Edits to a nanobody against a KTSC domain-containing protein

The surface covered by the nanobody combines strands, their adjoining loops and part of a helix, with hydrophobic and charged side chains close together. It belongs to the target, a KTSC domain-containing protein from Candidatus Saccharibacteria. All structures and binding effects are computed, and none is measured.

Target sequence: MVRSTIPHTVWIDKQAYRLVNADIDGRRFNLRYESIPELGKSEFEFTIGFETFYSPSDKDVEEEFTKRLELLGGTIERPND

Starting nanobody: QVQLVQSGGGLVQAGGSLRLSCAASVRLSKYWVMGWYRQAPGKQRELVADINSLDTKRYADSGKGRFTISRDNAKNTVYLQMNRLKPEDTAVYYCHARNVRDPDEEAWGQGTQVTVSS

Here is the predicted structure of the unmutated complex.
């Protein structure tokens, strides 16, 4: 399981994405997401990467992740109609 | 109003490369996402790639590993490097920009034809 602060599912433009790879090396994070396929193969992917200073808390990681997701137009909460 | 001016494109043989450029008329705030969509005849316009102010990038699977999006903030410009082009990449490519904080703030470029011959 990836660290509890890293969302397994996120949404961009009402499209759900799942975490498919987490490469975490100390303060460096590379988190790859793929759209959840409706007909077998995912159509889109993205990677959120960042580096923190010092030993990051779970809150530090969550804040850096959320900032980057929001600036792509994404949310960690399922959008409503 | 944001205006997007595209350059690049043209005719290339399969396996070749092209680089598309798109310049915004004004400096865009951190809330803007820029990228490319493409539309082949008889098909719906589809996202190819986009990029935000922190270089977070989203790619369509169709161009994964072959296309790279990047930006130059000093020039208000984004680029799409397209390598190992295939005939199925033939389409009109449109630059797109949107404000994630205001869905009414959106702009499209004029479009550029990319034709990949077999």
């Amino acid at each position: 399981m990836v660290r509890s602060t890293i969302p397994h599912t996120v949404w961009i433009d009402k499209q759900a994405y799942r975490l498919v790879n987490a490469d975490i090396d100390g303060r460096r994070f590379n988190l790859r997401y793929e759209s959840i396929p409706e007909l077998g193969k995912s159509e889109f992917e993205f990677t959120i990467g960042f580096e923190t200073f010092y030993s990051p808390s779970d809150k530090d990681v969550e804040e850096e992740f959320t900032k980057r997701l929001e600036l792509l137009g994404g949310t960690i909460e399922r959008p409503n109609d | 109003q944001v205006q997007l001016v595209q350059s690049g494109g043209g005719l290339v043989q399969a396996g070749g490369s092209l680089r598309l450029s798109c310049a915004a008329s004004v400096r865009l705030s951190k809330y803007w996402v820029m990228g490319w969509y493409r539309q082949a005849p008889g098909k719906q316009r589809e996202l190819v790639a986009d990029i935000n102010s922190l270089d977070t990038k989203r790619y369509a699977d169709s161009g994964k590993g072959r296309f790279t999006i990047s930006r130059d903030n000093a020039k208000n410009t984004v680029y799409l490097q397209m390598n190992r082009l295939k005939p199925e990449d033939t389409a009109v490519y449109y630059c797109h920009a949107r404000n994630v904080r205001d869905p009414d703030e959106e702009a499209w470029g004029q479009g550029t034809q990319v034709t990949v011959s077999s």

Numbering runs sequentially along each chain, without an antibody scheme. Each variant is built on the baseline, the best design so far, and compared with it.

For binding to the target, the CDR2 combination Asp50Ile, Asn52Gly and Ser53Asn is predicted to be strongly detrimental. In the baseline, Asn52 hydrogen-bonds to the backbone of target Arg68 and Leu71 and rests against Leu71 and Leu72, while the other two positions only graze the helix. The variant has no reliable pose. Losing the Asn52 amide is a plausible cause, though it is not isolated.

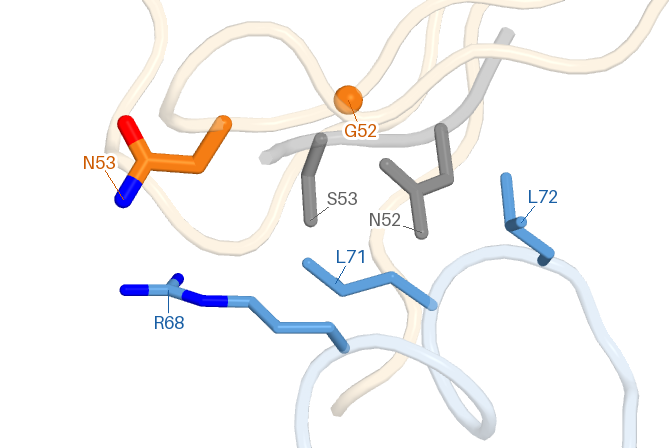
Asn52Gly and Ser53Asn near target Arg68, Leu71 and Leu72, with old side chains gray, new ones orange and target residues blue. Dashes in these pictures mark polar contacts in a single prediction; the text counts only contacts that most of the models share.

With Arg58Gly in place, predicted binding falls sharply. Arg58, in CDR2, forms a salt bridge with target Asp13, hydrogen-bonds to Tyr17 and lies against Ile12 and Phe46. Glycine can supply neither the charge nor the packing, and no dependable pose emerges. This lone edit suggests that the arginine anchors the interface.

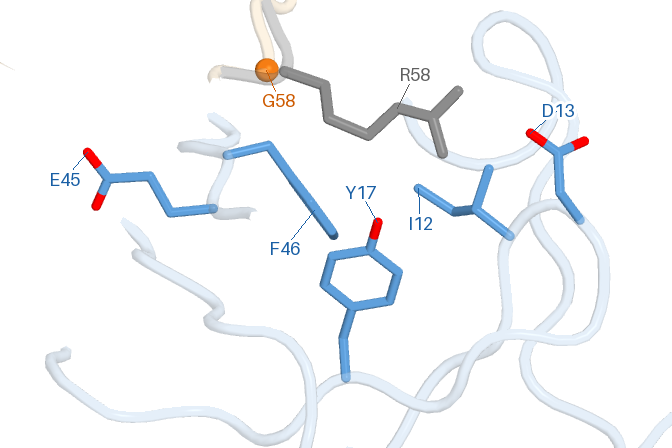
Arg58Gly laid onto the baseline pose, near target Ile12, Asp13, Tyr17 and Phe46.

With Arg58Gln and Val100Glu in place, the modelled binder appears to underperform the baseline by a wide margin. Its placement is uncertain. Glutamine can hydrogen-bond but cannot form a salt bridge with target Asp13, and glutamate puts a charge where CDR3 Val100 sits against target Gly73. Either could be costly.

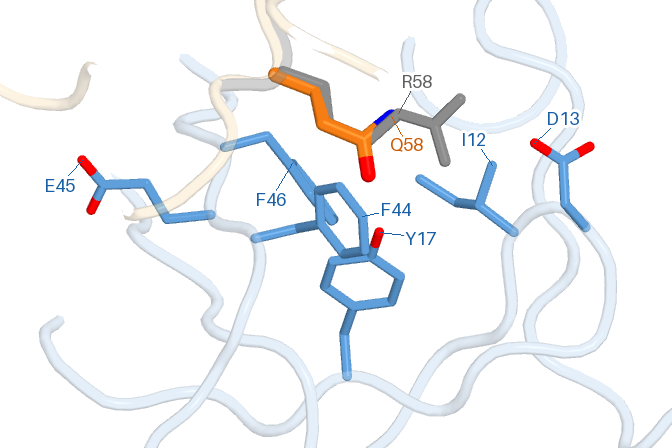
Arg58Gln laid onto the baseline pose, near target Asp13, Tyr17 and Phe46.

The CDR3 pair Arg98Pro and Val100Ala is predicted to be very harmful to binding. Arg98 forms a salt bridge with target Asp13 and a hydrogen bond to the Leu72 backbone, whereas proline keeps no stable contact. Ala100 only brushes target Glu70, Leu71 and Gly73. Gains elsewhere, including a hydrogen bond from binder Glu46 to target Ser42, evidently do not compensate.

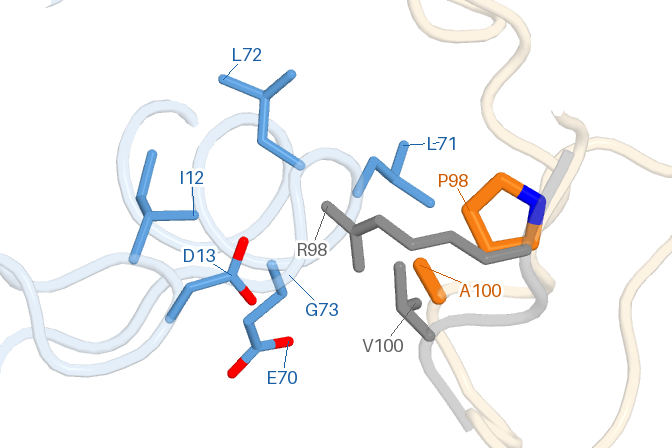
Arg98Pro and Val100Ala near target Asp13, Leu72 and Gly73.

With Arg58Pro and Arg98Lys in place, computed binding drops steeply. Both partners of target Asp13 change, and the binder cannot be placed with confidence. Lysine keeps the charge at position 98, but proline lacks it at 58 and constrains the backbone. Whether lysine alone would serve remains open.

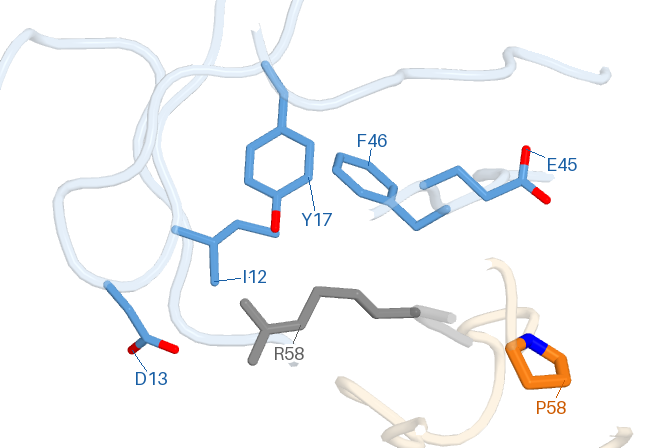
Arg58Pro laid onto the baseline pose, near target Ile12, Asp13 and Tyr17.

With Asn52Tyr and Arg58Gly in place, the binder is expected to fall far short of the baseline. No convincing pose results. A ring may crowd the target helix where the small amide fits, but Arg58Gly is already damaging alone, so little can be concluded about tyrosine.

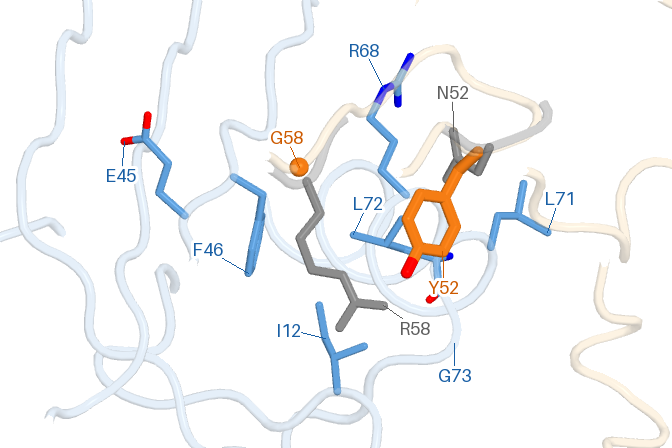
Asn52Tyr and Arg58Gly laid onto the baseline pose, near target Ile12, Phe46, Arg68 and Leu71.

For target binding, Arg58Tyr, Tyr59Lys and Val100Met together are predicted to be highly unfavorable. The baseline contacts at stake include a backbone-to-backbone hydrogen bond from Tyr59 to target Glu45 and the fit of Val100 against Gly73. The new pose is unreliable, but the missing charge at position 58 is again a likely contributor.

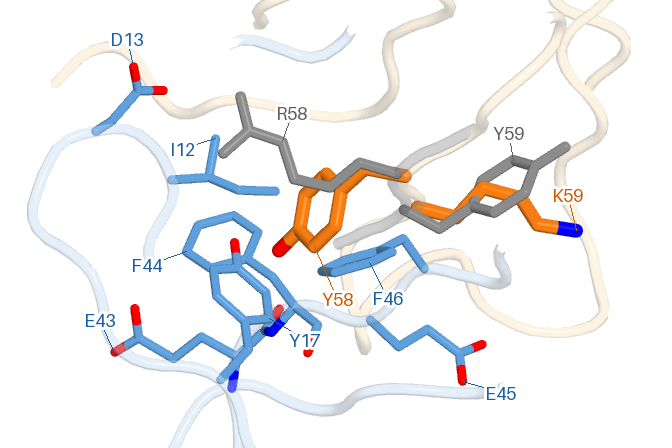
Arg58Tyr and Tyr59Lys laid onto the baseline pose, near target Asp13, Tyr17 and Glu45.

With Thr56Ile and Arg101Lys in place, predicted binding rises. CDR2 Thr56 makes only marginal contact, whereas isoleucine packs against target Phe46, Arg68 and Leu72, a largely nonpolar setting that should suit it. In CDR3, Lys101 forms a salt bridge with target Glu70, where arginine has no lasting contact. Binder Arg58 also gains contact with target Phe44. The credit cannot be divided, and both edits enter the baseline.

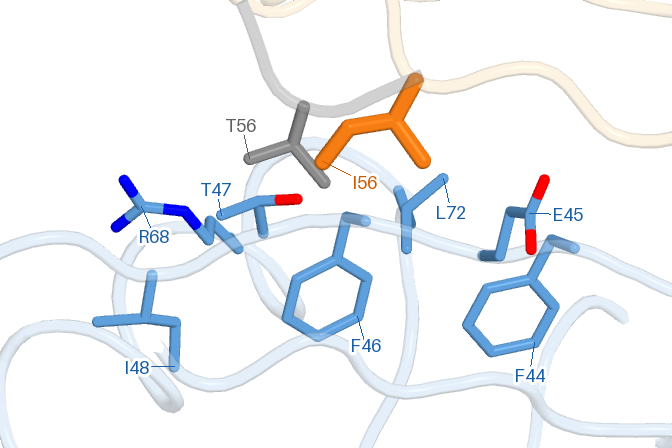
Thr56Ile near target Phe46, Ile48, Arg68 and Leu72.

With Leu54Asn and the reversal Ile56Thr in place, the modelled binder appears to trail the baseline. CDR2 Leu54 lies against target Arg68 and Leu71, which asparagine hardly reaches. Thr56 retains target Phe46 and Leu72 but loses Arg68. Both edits make the side chain more polar, suggesting that this stretch of helix prefers nonpolar cover.

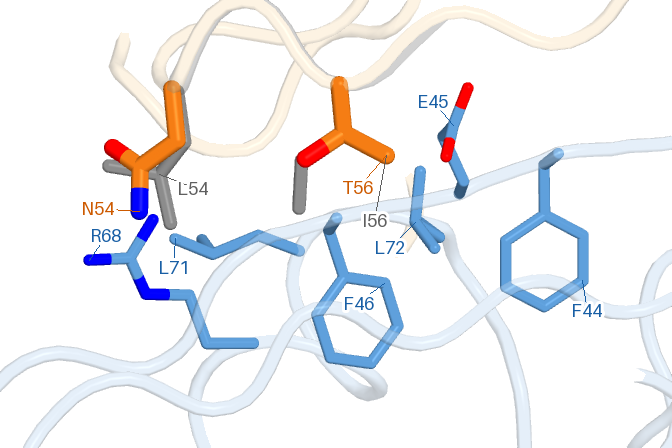
Leu54Asn and Ile56Thr near target Phe46, Arg68, Leu71 and Leu72.

Leu54Trp with Tyr59Asp is predicted to be severely detrimental to binding. Tryptophan still meets target Arg68 and Leu71. The backbone hydrogen bond of position 59, made to target Glu43 in this baseline, shifts to Glu45, and binder Lys101 stops packing against target Glu70. These changes hardly explain so large a loss, though ring bulk or an aspartate near two glutamates may matter.

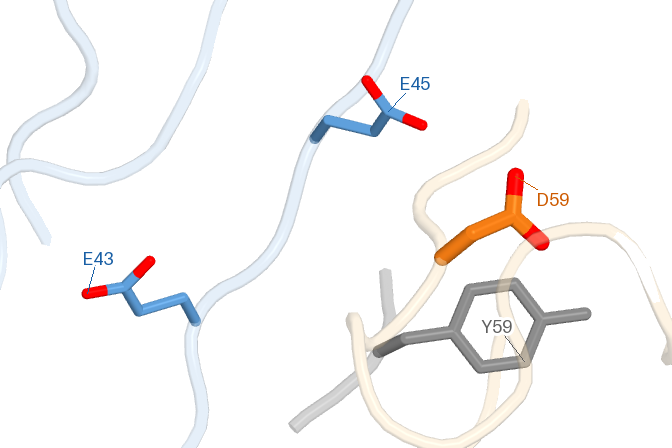
Tyr59Asp beside target Glu43 and Glu45.

With Tyr31Phe and Arg98Tyr in place, computed binding falls greatly. The pose shifts, taking CDR1 position 31 from target Leu71 to Ile36 and Pro37. Tyr98 only skims target His8, and binder Lys101 loses its salt bridge to Glu70. Removing the Arg98 links to target Asp13 and Leu72 probably frees the binder to move.

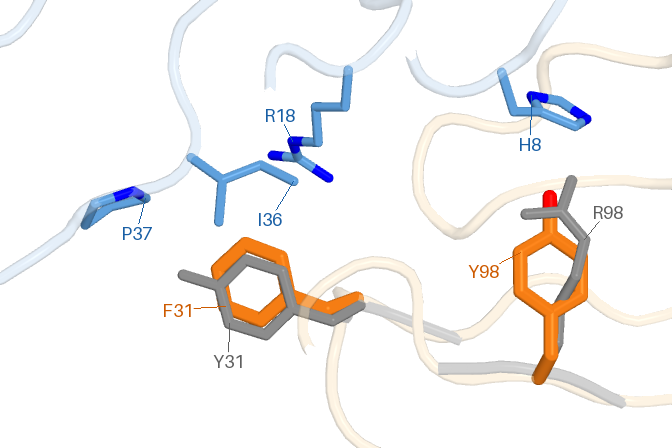
Tyr31Phe and Arg98Tyr near target His8, Ile36 and Pro37, with the old binder laid onto the new pose.

With Val33Arg, Leu54Phe and Arg58Tyr in place, the binder is predicted to lag far behind the baseline. It finds no trustworthy pose. Arginine brings bulk and charge to position 33, which lightly touches target Leu71 and Leu72, and phenylalanine enlarges position 54. The lost salt bridge from position 58 to target Asp13 could suffice as an explanation.

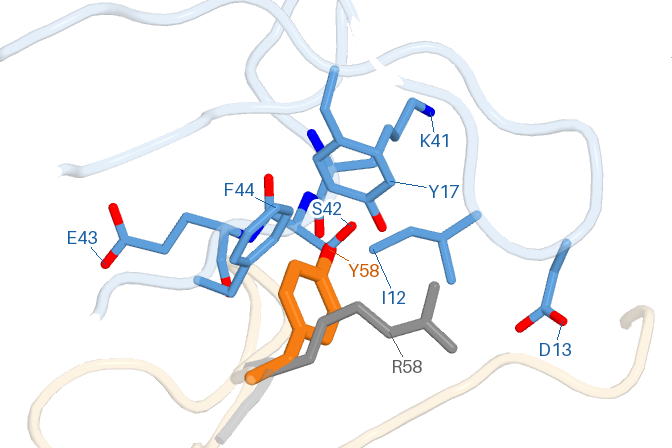
Arg58Tyr laid onto the baseline pose, near target Asp13, Tyr17 and Phe44.

For binding to the target, Lys57Ala is predicted to be beneficial. Both side chains at this CDR2 position make only slight contact, near target Glu45. Elsewhere, binder Asn52 regains its hydrogen bond to the target Arg68 backbone and Leu54 packs against Lys67, while Ile56 leaves Leu72 and Lys101 leaves Glu70. The effect seems indirect, perhaps a resettling of the loop. Ala57 is carried forward.

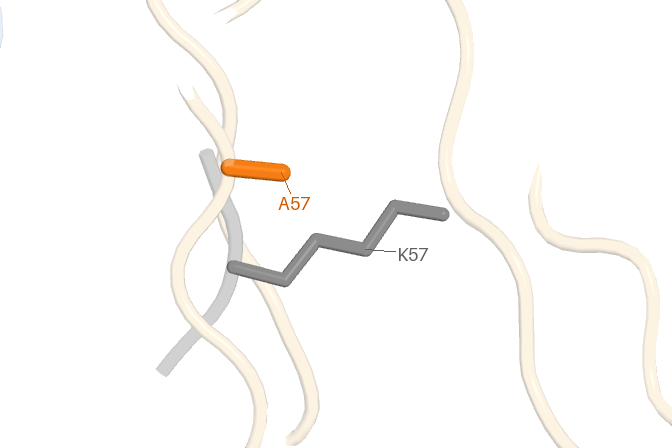
Lys57Ala, with no target residue close enough to be drawn.

With Asn52Arg in place, expected binding drops sharply. Asn52 fits against target Leu71 and Leu72 while bonding to the Arg68 backbone, and with arginine no credible pose is found. A long, charged side chain is probably hard to accommodate in this close fit.

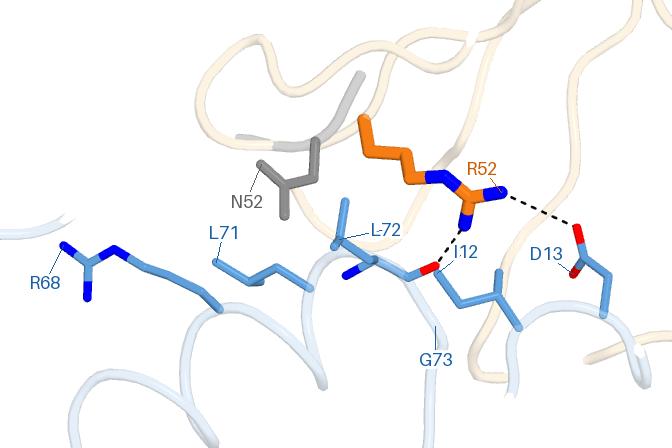
Asn52Arg near target Arg68, Leu71 and Leu72.

With Tyr59Gly in place, the modelled binder appears roughly to match the baseline. The hydrogen bond to target Glu45 persists because it uses only backbone atoms, although binder Leu54 loses its packing against target Arg68. The ring seems dispensable, but the baseline keeps Tyr59.

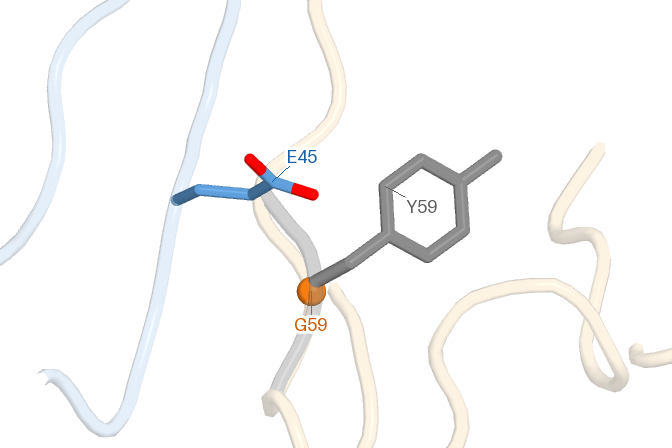
Tyr59Gly beside target Glu45.

The combination Lys30Glu, Tyr31Phe and Tyr59Asn is predicted to be favorable for binding. Position 30 still grazes target Leu71, Phe31 packs against it as tyrosine does, and Asn59 keeps the backbone bond to Glu45. Binder Lys64 loses its salt bridge to target Glu45, so the contacts do not account for the gain. All three edits are retained.

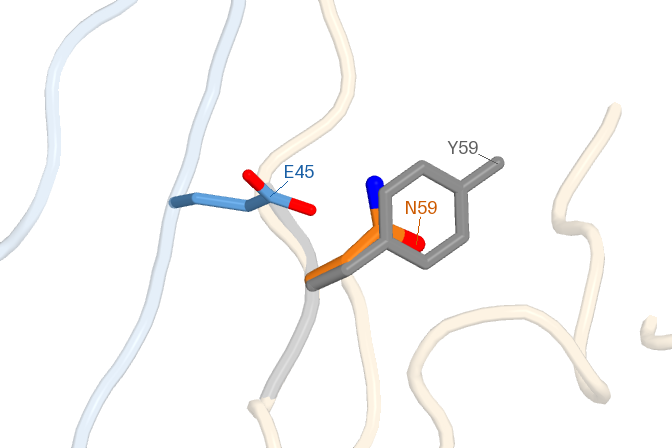
Tyr59Asn beside target Glu45.

This variant is the best design overall. It carries Lys30Glu, Tyr31Phe, Thr56Ile, Lys57Ala, Tyr59Asn and Arg101Lys, has a confidently modelled interface, and is predicted to bind far better than the starting nanobody.

Final nanobody: QVQLVQSGGGLVQAGGSLRLSCAASVRLSEFWVMGWYRQAPGKQRELVADINSLDIARNADSGKGRFTISRDNAKNTVYLQMNRLKPEDTAVYYCHARNVKDPDEEAWGQGTQVTVSS

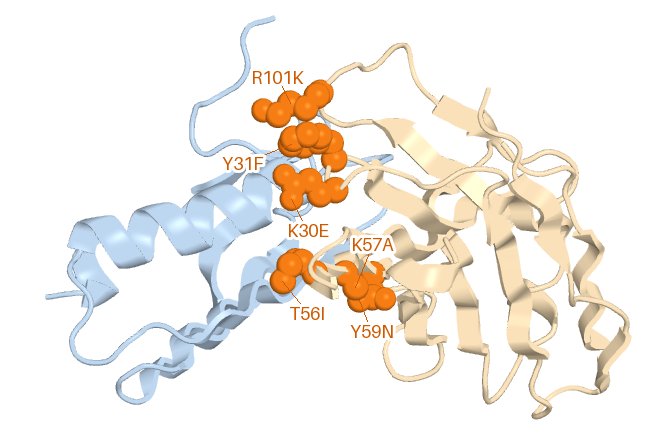
The final complex, with the target pale blue, the binder pale orange and side chains that differ from the start as orange spheres.

Against this target, the predictions favor arginines at binder positions 58 and 98, both paired with target Asp13, and a compact hydrogen-bonding asparagine at 52 against the helix. The evidence for Arg58 and Asn52 includes single edits, while that for Arg98 comes only from combinations. Around them, the predictions favor nonpolar packing: Phe31, Val33, Leu54 and Ile56 on the target helix, Val100 on Gly73, and framework Leu47 and Ala60 on Phe44. Position 59 contributes through its backbone and accepts glycine or asparagine, and alanine is preferred to lysine at 57. The main things to avoid are removing either arginine and replacing Asn52 with a long, charged residue. Aromatic rings at 54 and aspartate at 59 are also suspect, although neither is tested alone.